Side-chain substitutions in a minibinder against a fungal Cyanovirin-N domain

A phenylalanine in a glycine-rich loop was the most distinctive residue of the site, which also included several acidic side chains. The target was a Cyanovirin-N domain-containing protein from the Colletotrichum graminicola species complex, and the binder a 71-residue helical minibinder. All structures and effects on binding described here were computed, not measured in a laboratory.

Target sequence: MQISAITSIILGLVSVQVSASGFKKTCNTVELNGLTLSAECATGLGFNGGTSDLDLNKCFFALNGQVSCGAGGISGCKCSQTDVAAMSCTCPDNSGKQLTNNVDLDACLSNSDGQLSC

Starting binder sequence: LKHQIKMVLKMIKQVQKMMKPPENQIRMLRKNKNPSEMQKKQLKMLQKQRKMYRMEFKMLEAQLKMLLSQQ

Modelled complex:
């Protein structure tokens, strides 16, 4: 009984962490249009959940020209897709100098039962 | 029970087939930076249609999950 309870807790924690990021593994047809990311993601039962659109301003913020995970917005940046789950963003720093960021979308975005999320 | 599961799977497949065209049209329309008034209305109508199919799909998937739990 103790082993079963410990195993359940560990499995629950792993499941939550997998849901928090790693959309690349279960999503396809990934396209970036401006700051809107679209993908077709699998549901928990394995069906194609349809195309999900996600406003990246809800998932990233820029501070002094640097892009990080978290809400706050990146509307001051110009971003373009460089790989299936990667983008390059050019953002102004505090002095107005343009800095280029290589952003791993898979580190910040997840698939929540067929929907892109962060 | 097997018959009910088979029927729900068929309905899911049909809903997914019906959902694909409006999703493709939404994708194309979102690429336009300066949409006309007609294009804005078309996008809004397609988003409503996509929402309807997504709701139907979610209901069917929930029904399938329930039926599978009864096996």
């Amino acid at each position: 009984m103790q082993i079963s309870a410990i195993t359940s807790i560990i499995l629950g924690l792993v499941s939550v962490q997998v849901s928090a990021s790693g959309f690349k593994k279960t999503c396809n047809t990934v396209e970036l249009n401006g700051l809107t990311l679209s993908a077709e993601c699998a549901t928990g039962l394995g069906f194609n959940g349809g195309t999900s659109d996600l406003d990246l301003n809800k998932c990233f913020f820029a501070l002094n020209g640097q892009v990080s995970c978290g809400a706050g917005g990146i509307s001051g940046c110009k971003c373009s897709q460089t790989d299936v789950a990667a983008m390059s963003c050019t953002c102004p720093d505090n002095s107005g100098k343009q800095l280029t960021n290589n952003v791993d979308l898979d580190a910040c975005l997840s698939n929540s039962d067929g929907q892109l999320s962060c | 029970l097997k018959h009910q599961i088979k029927m729900v799977l068929k309905m899911i497949k049909q809903v997914q087939k019906m959902m694909k065209p409006p999703e493709n049209q939404i994708r194309m329309l979102r690429k336009n930076k300066n949409p006309s008034e007609m294009q804005k209305k078309q996008l809004k109508m397609l988003q409503k249609q996509r929402k309807m199919y997504r709701m139907e799909f979610k209901m069917l998937e929930a029904q399938l999950k329930m039926l599978l739990s009864q096996q």

In the starting model, the binder surrounded that phenylalanine, target F47, with L9 and I12 from its first helix and F57, E61 and L64 from its second. Binder K20, R27, R30 and R50 formed salt bridges with an acidic patch comprising target E31, E40 and D53. Each trial began from the best design so far.

Trial 1. The substitution E to Y at position 23 replaced a first-helix glutamate that lay against target G50 and T51 and hydrogen-bonded to the side chain and backbone of T51. With tyrosine, the prediction was that the binder might well bind less avidly. No reliable pose emerged, perhaps because the ring was too bulky so near the loop, and the change was dropped.

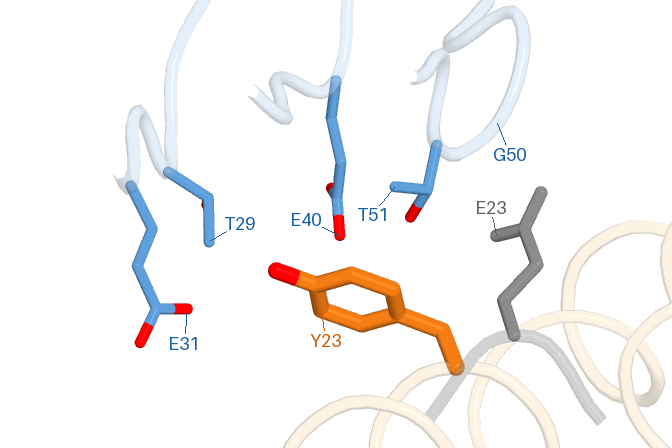
E to Y at position 23, with the old side chain gray, the new one orange, and target residues including G50 and T51 blue. Only one of the repeated predictions is pictured each time, with dashes for its possible hydrogen bonds; the discussion ignores those that don't recur across predictions.

Trial 2. Binder Q16, in the first helix, hydrogen-bonded to the backbone of target N48. From what the model said, Q to M at position 16 likely diminished binding, so glutamine stayed. The complex was uncertain, plausibly because methionine, though similar in length, cannot donate that hydrogen bond.

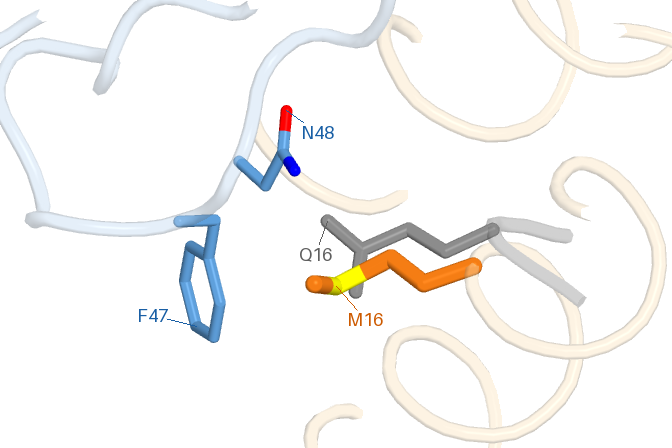
Q to M at position 16, beside target F47 and N48.

Trial 3. The same link to the target N48 backbone was tested by Q to W at position 16. Introduced into the binder, tryptophan gave a predicted affinity that was severely compromised, and it was discarded. The binder could not be placed reliably, which suggested that the large ring was a poor stand-in for a slender amide.

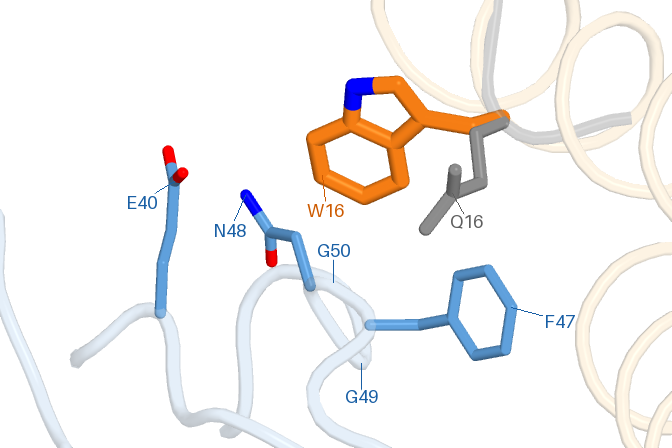
Q to W at position 16, laid onto the earlier pose near target F47, N48 and G49.

Trial 4. In the second helix, F to V at position 57 replaced a ring resting on target T43 and F47. With valine, the binder was expected to bind far less avidly, and phenylalanine remained. No dependable arrangement was found; a short, branched side chain probably could not fill the space against the loop.

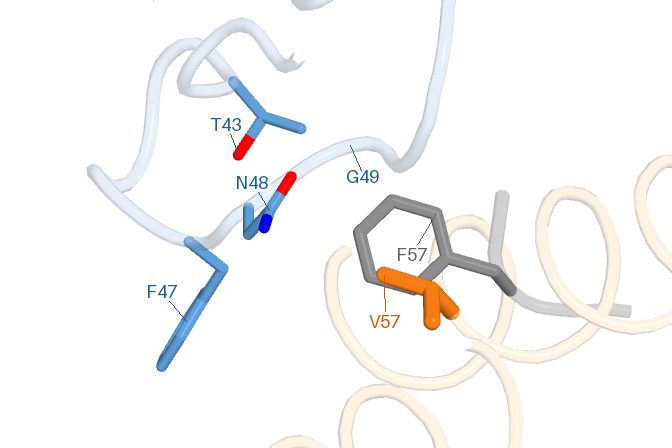
F to V at position 57, with target T43, F47, N48 and G49.

Trial 5. Binder R27, in the first helix, leaned on target E31 and formed salt bridges with E31 and E40. According to the model, R to N at position 27 likely diminished binding greatly, and it was rejected. The pose was unresolved, but asparagine presumably lacked both the reach and the charge to engage these glutamates.

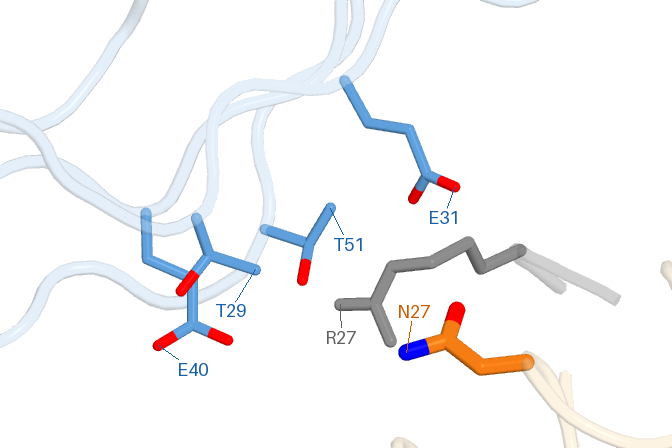
R to N at position 27, with target T29, E31 and E40.

Trial 6. The substitution Q to A at position 16 exchanged the side chain bonded to the target N48 backbone for a methyl group. Once introduced, alanine left the computed affinity badly compromised and was not kept. There was again no trustworthy pose. Since a small residue fared poorly too, loss of the hydrogen bond seemed a better explanation than crowding alone.

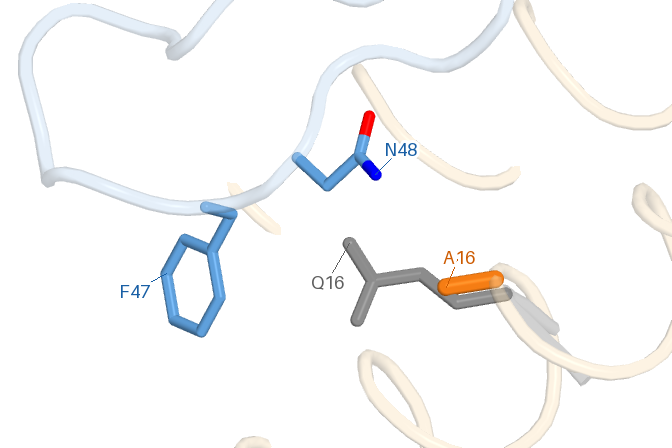
Q to A at position 16, laid onto the earlier pose beside target F47 and N48.

Trial 7. In the second helix, R to P at position 54 replaced an arginine hydrogen-bonded to the backbone of target T51. With proline, the binder was predicted to bind far less avidly, so the starting design stood. The model settled on no clear complex. Proline lacks a backbone amide hydrogen and may have distorted the helix.

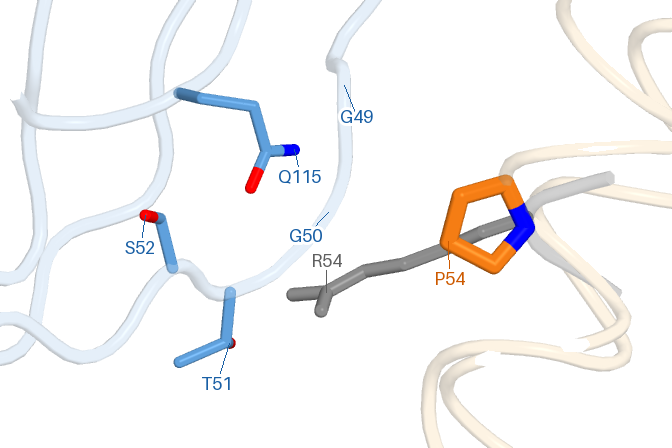
R to P at position 54, laid onto the earlier pose near target G49, G50 and T51.

Trial 8. Binder R30, in the first helix, formed a salt bridge with target D53. From what the model said, R to K at position 30 likely had no appreciable effect on binding. Lysine preserved the bridge, although binder R50 lost its own to D53. A positive charge appeared sufficient here, but the substitution was not carried forward.

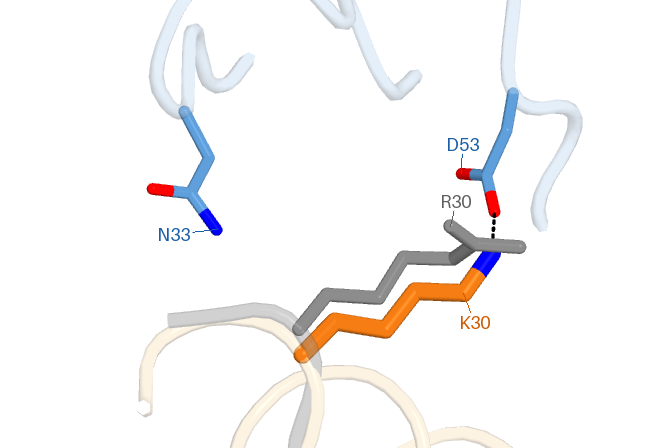
R to K at position 30, with target N33 and D53.

Trial 9. The substitution L to E at position 64 changed a second-helix leucine in contact with target F47. Placed in the binder, glutamate gave a sharply compromised predicted affinity and was set aside. No convincing pose remained, probably because burying a carboxylate against an aromatic ring is costly.

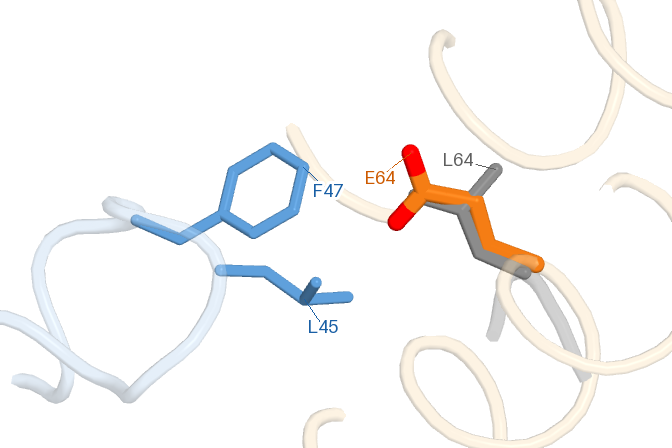
L to E at position 64, laid onto the earlier pose beside target L45 and F47.

Trial 10. The substitution E to A at position 23 shortened the glutamate that touched target G50 and hydrogen-bonded to T51. With alanine, the model indicated, the binder might well bind more avidly, and this became the best design so far. A23 only grazed T51. Binder F57 gained contact with target G49 and binder K58 paired with target D113, while binder K20 lost its bridge to target E40. Unlike tyrosine, a small residue may have let the helices settle more comfortably against the loop.

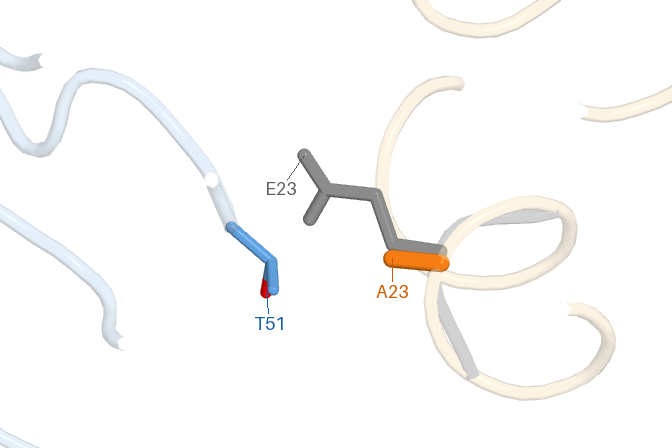
E to A at position 23 beside target T51, with the earlier binder laid onto the variant's pose.

Trial 11. Binder E61, in the second helix, hydrogen-bonded to target T43 and lay against T43 and L45, near the like charge of target D113. By the model's account, E to Q at position 61 likely diminished binding greatly, so glutamate stayed. The pose was unreliable. The bond to T43 may have depended on a charged acceptor, outweighing any relief of repulsion.

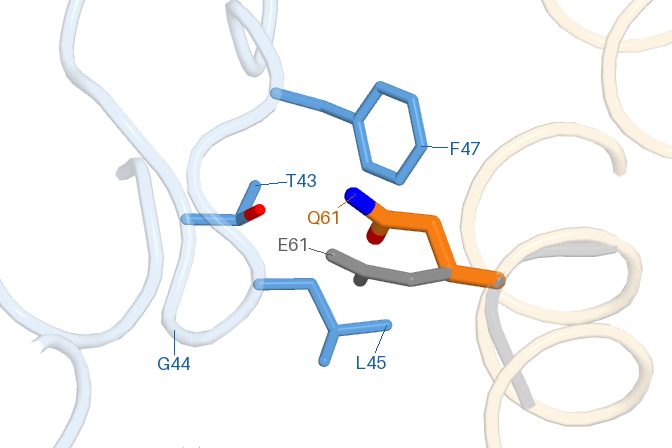
E to Q at position 61, laid onto the earlier pose near target T43, L45 and F47.

Trial 12. The substitution Q to K at position 16 replaced the amide still bonded to the target N48 backbone. Introduced into the binder, lysine gave a modelled affinity that was heavily compromised, and it was dropped. No secure placement was found. Lysine can donate hydrogen bonds, so glutamine's geometry or neutrality probably mattered as well.

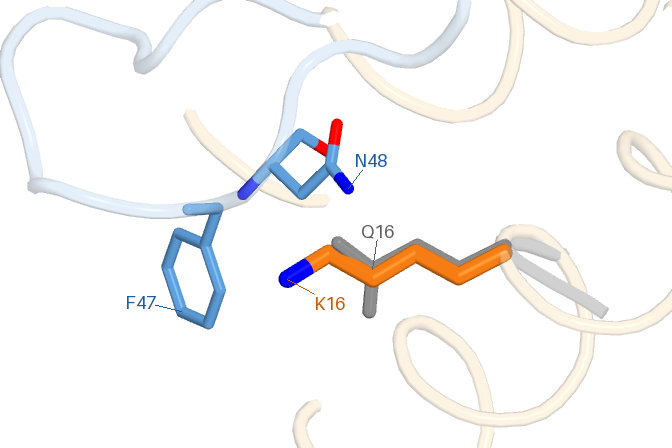
Q to K at position 16, laid onto the earlier pose beside target F47 and N48.

Trial 13. In the second helix, R to K at position 50 altered a salt-bridge partner of target D53. With lysine, the binder was expected to bind less avidly, and arginine was retained. K50 kept the bridge, touched target T51 and hydrogen-bonded to its backbone, so the contacts did not explain the decline.

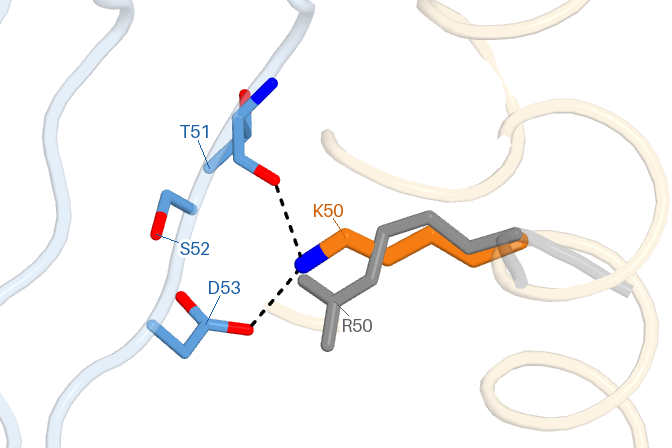
R to K at position 50, with target T51, S52 and D53.

Trial 14. In the best design so far, binder K31 of the first helix formed a salt bridge with target E31. From what the model said, K to M at position 31 likely diminished binding, and it was not adopted. Methionine merely brushed target N33, and binder R27 also lost its contact and bridge with E31. Leaving that glutamate without these partners was the likely cost.

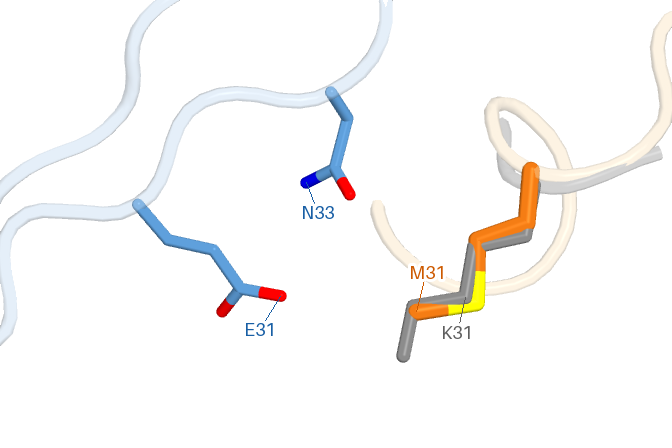
K to M at binder position 31, with target E31 and N33.

Trial 15. The substitution R to I at position 54 replaced an arginine that now hydrogen-bonded to the backbones of target G49 and G114 and rested on Q115. Introduced into the binder, isoleucine gave a greatly improved predicted affinity and joined A23 in the best design so far. I54 sat against target G50 and binder R50 gained contact with target T51, while binder K58 lost its bridge to target D113. A compact hydrophobic group probably fitted the exposed glycine while, unlike proline, preserving the helix.

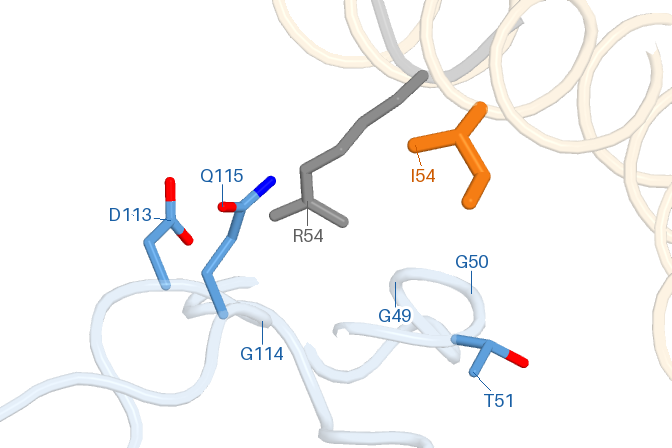
R to I at position 54, with target G49, G50, T51, G114 and Q115.

Trial 16. The substitution E to Y at position 61 replaced the glutamate bonded to target T43, touching T43, L45 and F47, and close to D113. With tyrosine, the binder was predicted to bind far less avidly, and the change was discarded. The complex was poorly defined. As with glutamine, loss of the carboxylate may have been responsible, here perhaps compounded by bulk.

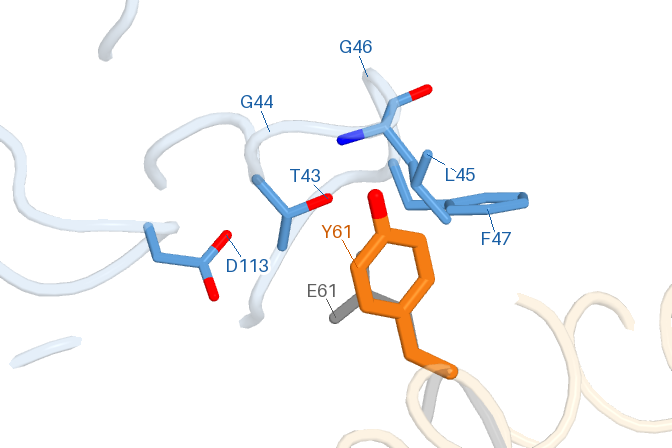
E to Y at position 61, laid onto the earlier pose near target T43, L45, F47 and D113.

Trial 17. Binder L64 now lay against both L45 and F47 of the target. According to the model, L to V at position 64 likely diminished binding severely, so leucine stayed. Valine scarcely reached L45 and no longer met F47, which suggested that this position needed length as well as hydrophobicity.

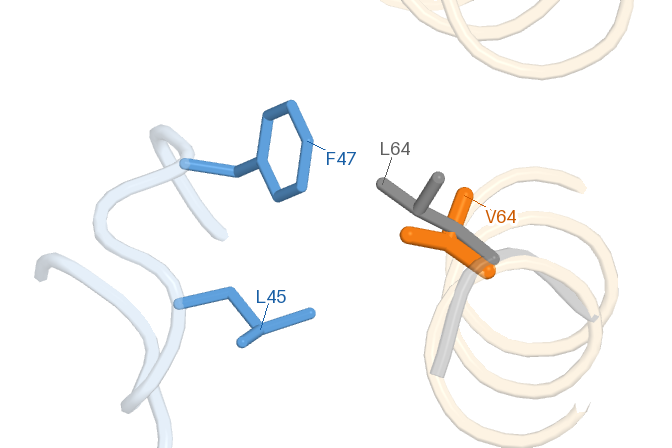
L to V at position 64, with target L45 and F47.

Trial 18. The substitution K to I at position 10 changed a first-helix lysine with no persistent target contact. Placed in the binder, isoleucine gave a computed affinity that was essentially conserved, and it was not carried forward. It made no lasting contact either, which probably accounted for the indifference.

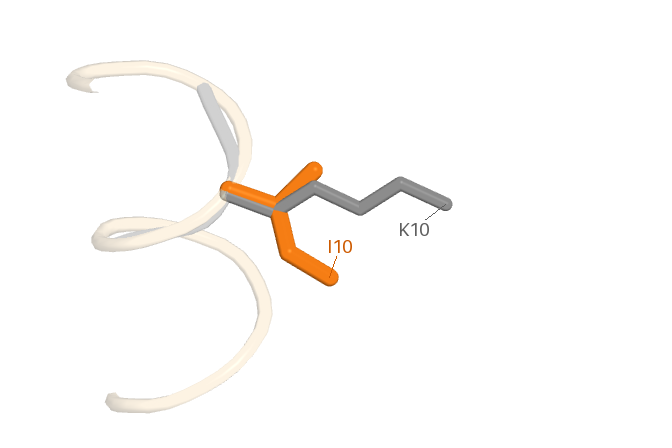
K to I at position 10, with no target residue near enough to be drawn.

The best design overall combined E to A at position 23 with R to I at position 54. Its interface was confidently modelled, and it was predicted to bind far better than the starting design.

Final binder sequence: LKHQIKMVLKMIKQVQKMMKPPANQIRMLRKNKNPSEMQKKQLKMLQKQRKMYIMEFKMLEAQLKMLLSQQ

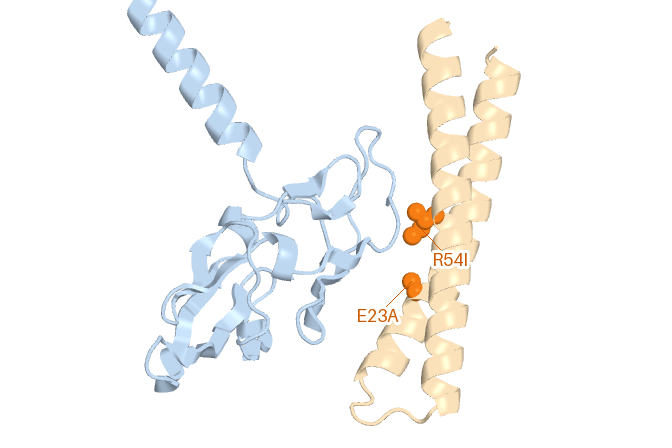
The final complex, with the target pale blue, the binder pale orange, and the substituted side chains A23 and I54 as orange spheres.

The predictions favored a binder that enclosed target F47 with I12, F57 and L64, all sizeable hydrophobic residues. They also favored two specific polar groups: glutamine at position 16 for the target N48 backbone, and glutamate at 61 for target T43, despite the nearby target D113. Target E31 and D53 were best met by positive charges at binder positions 27, 30 and 50, with arginine preferred at 50 and lysine acceptable at 30. Lysine was also preferred to methionine at 31, although its bridge was absent from the final model. Near target G50 and T51, alanine at 23 and isoleucine at 54 outperformed long, charged hydrogen-bonding residues. The changes to avoid, by these predictions, were a bulky ring at 23, proline at 54, valine at 57 or 64, an acid at 64, loss of charge at 27, and every replacement tried at 16 and 61.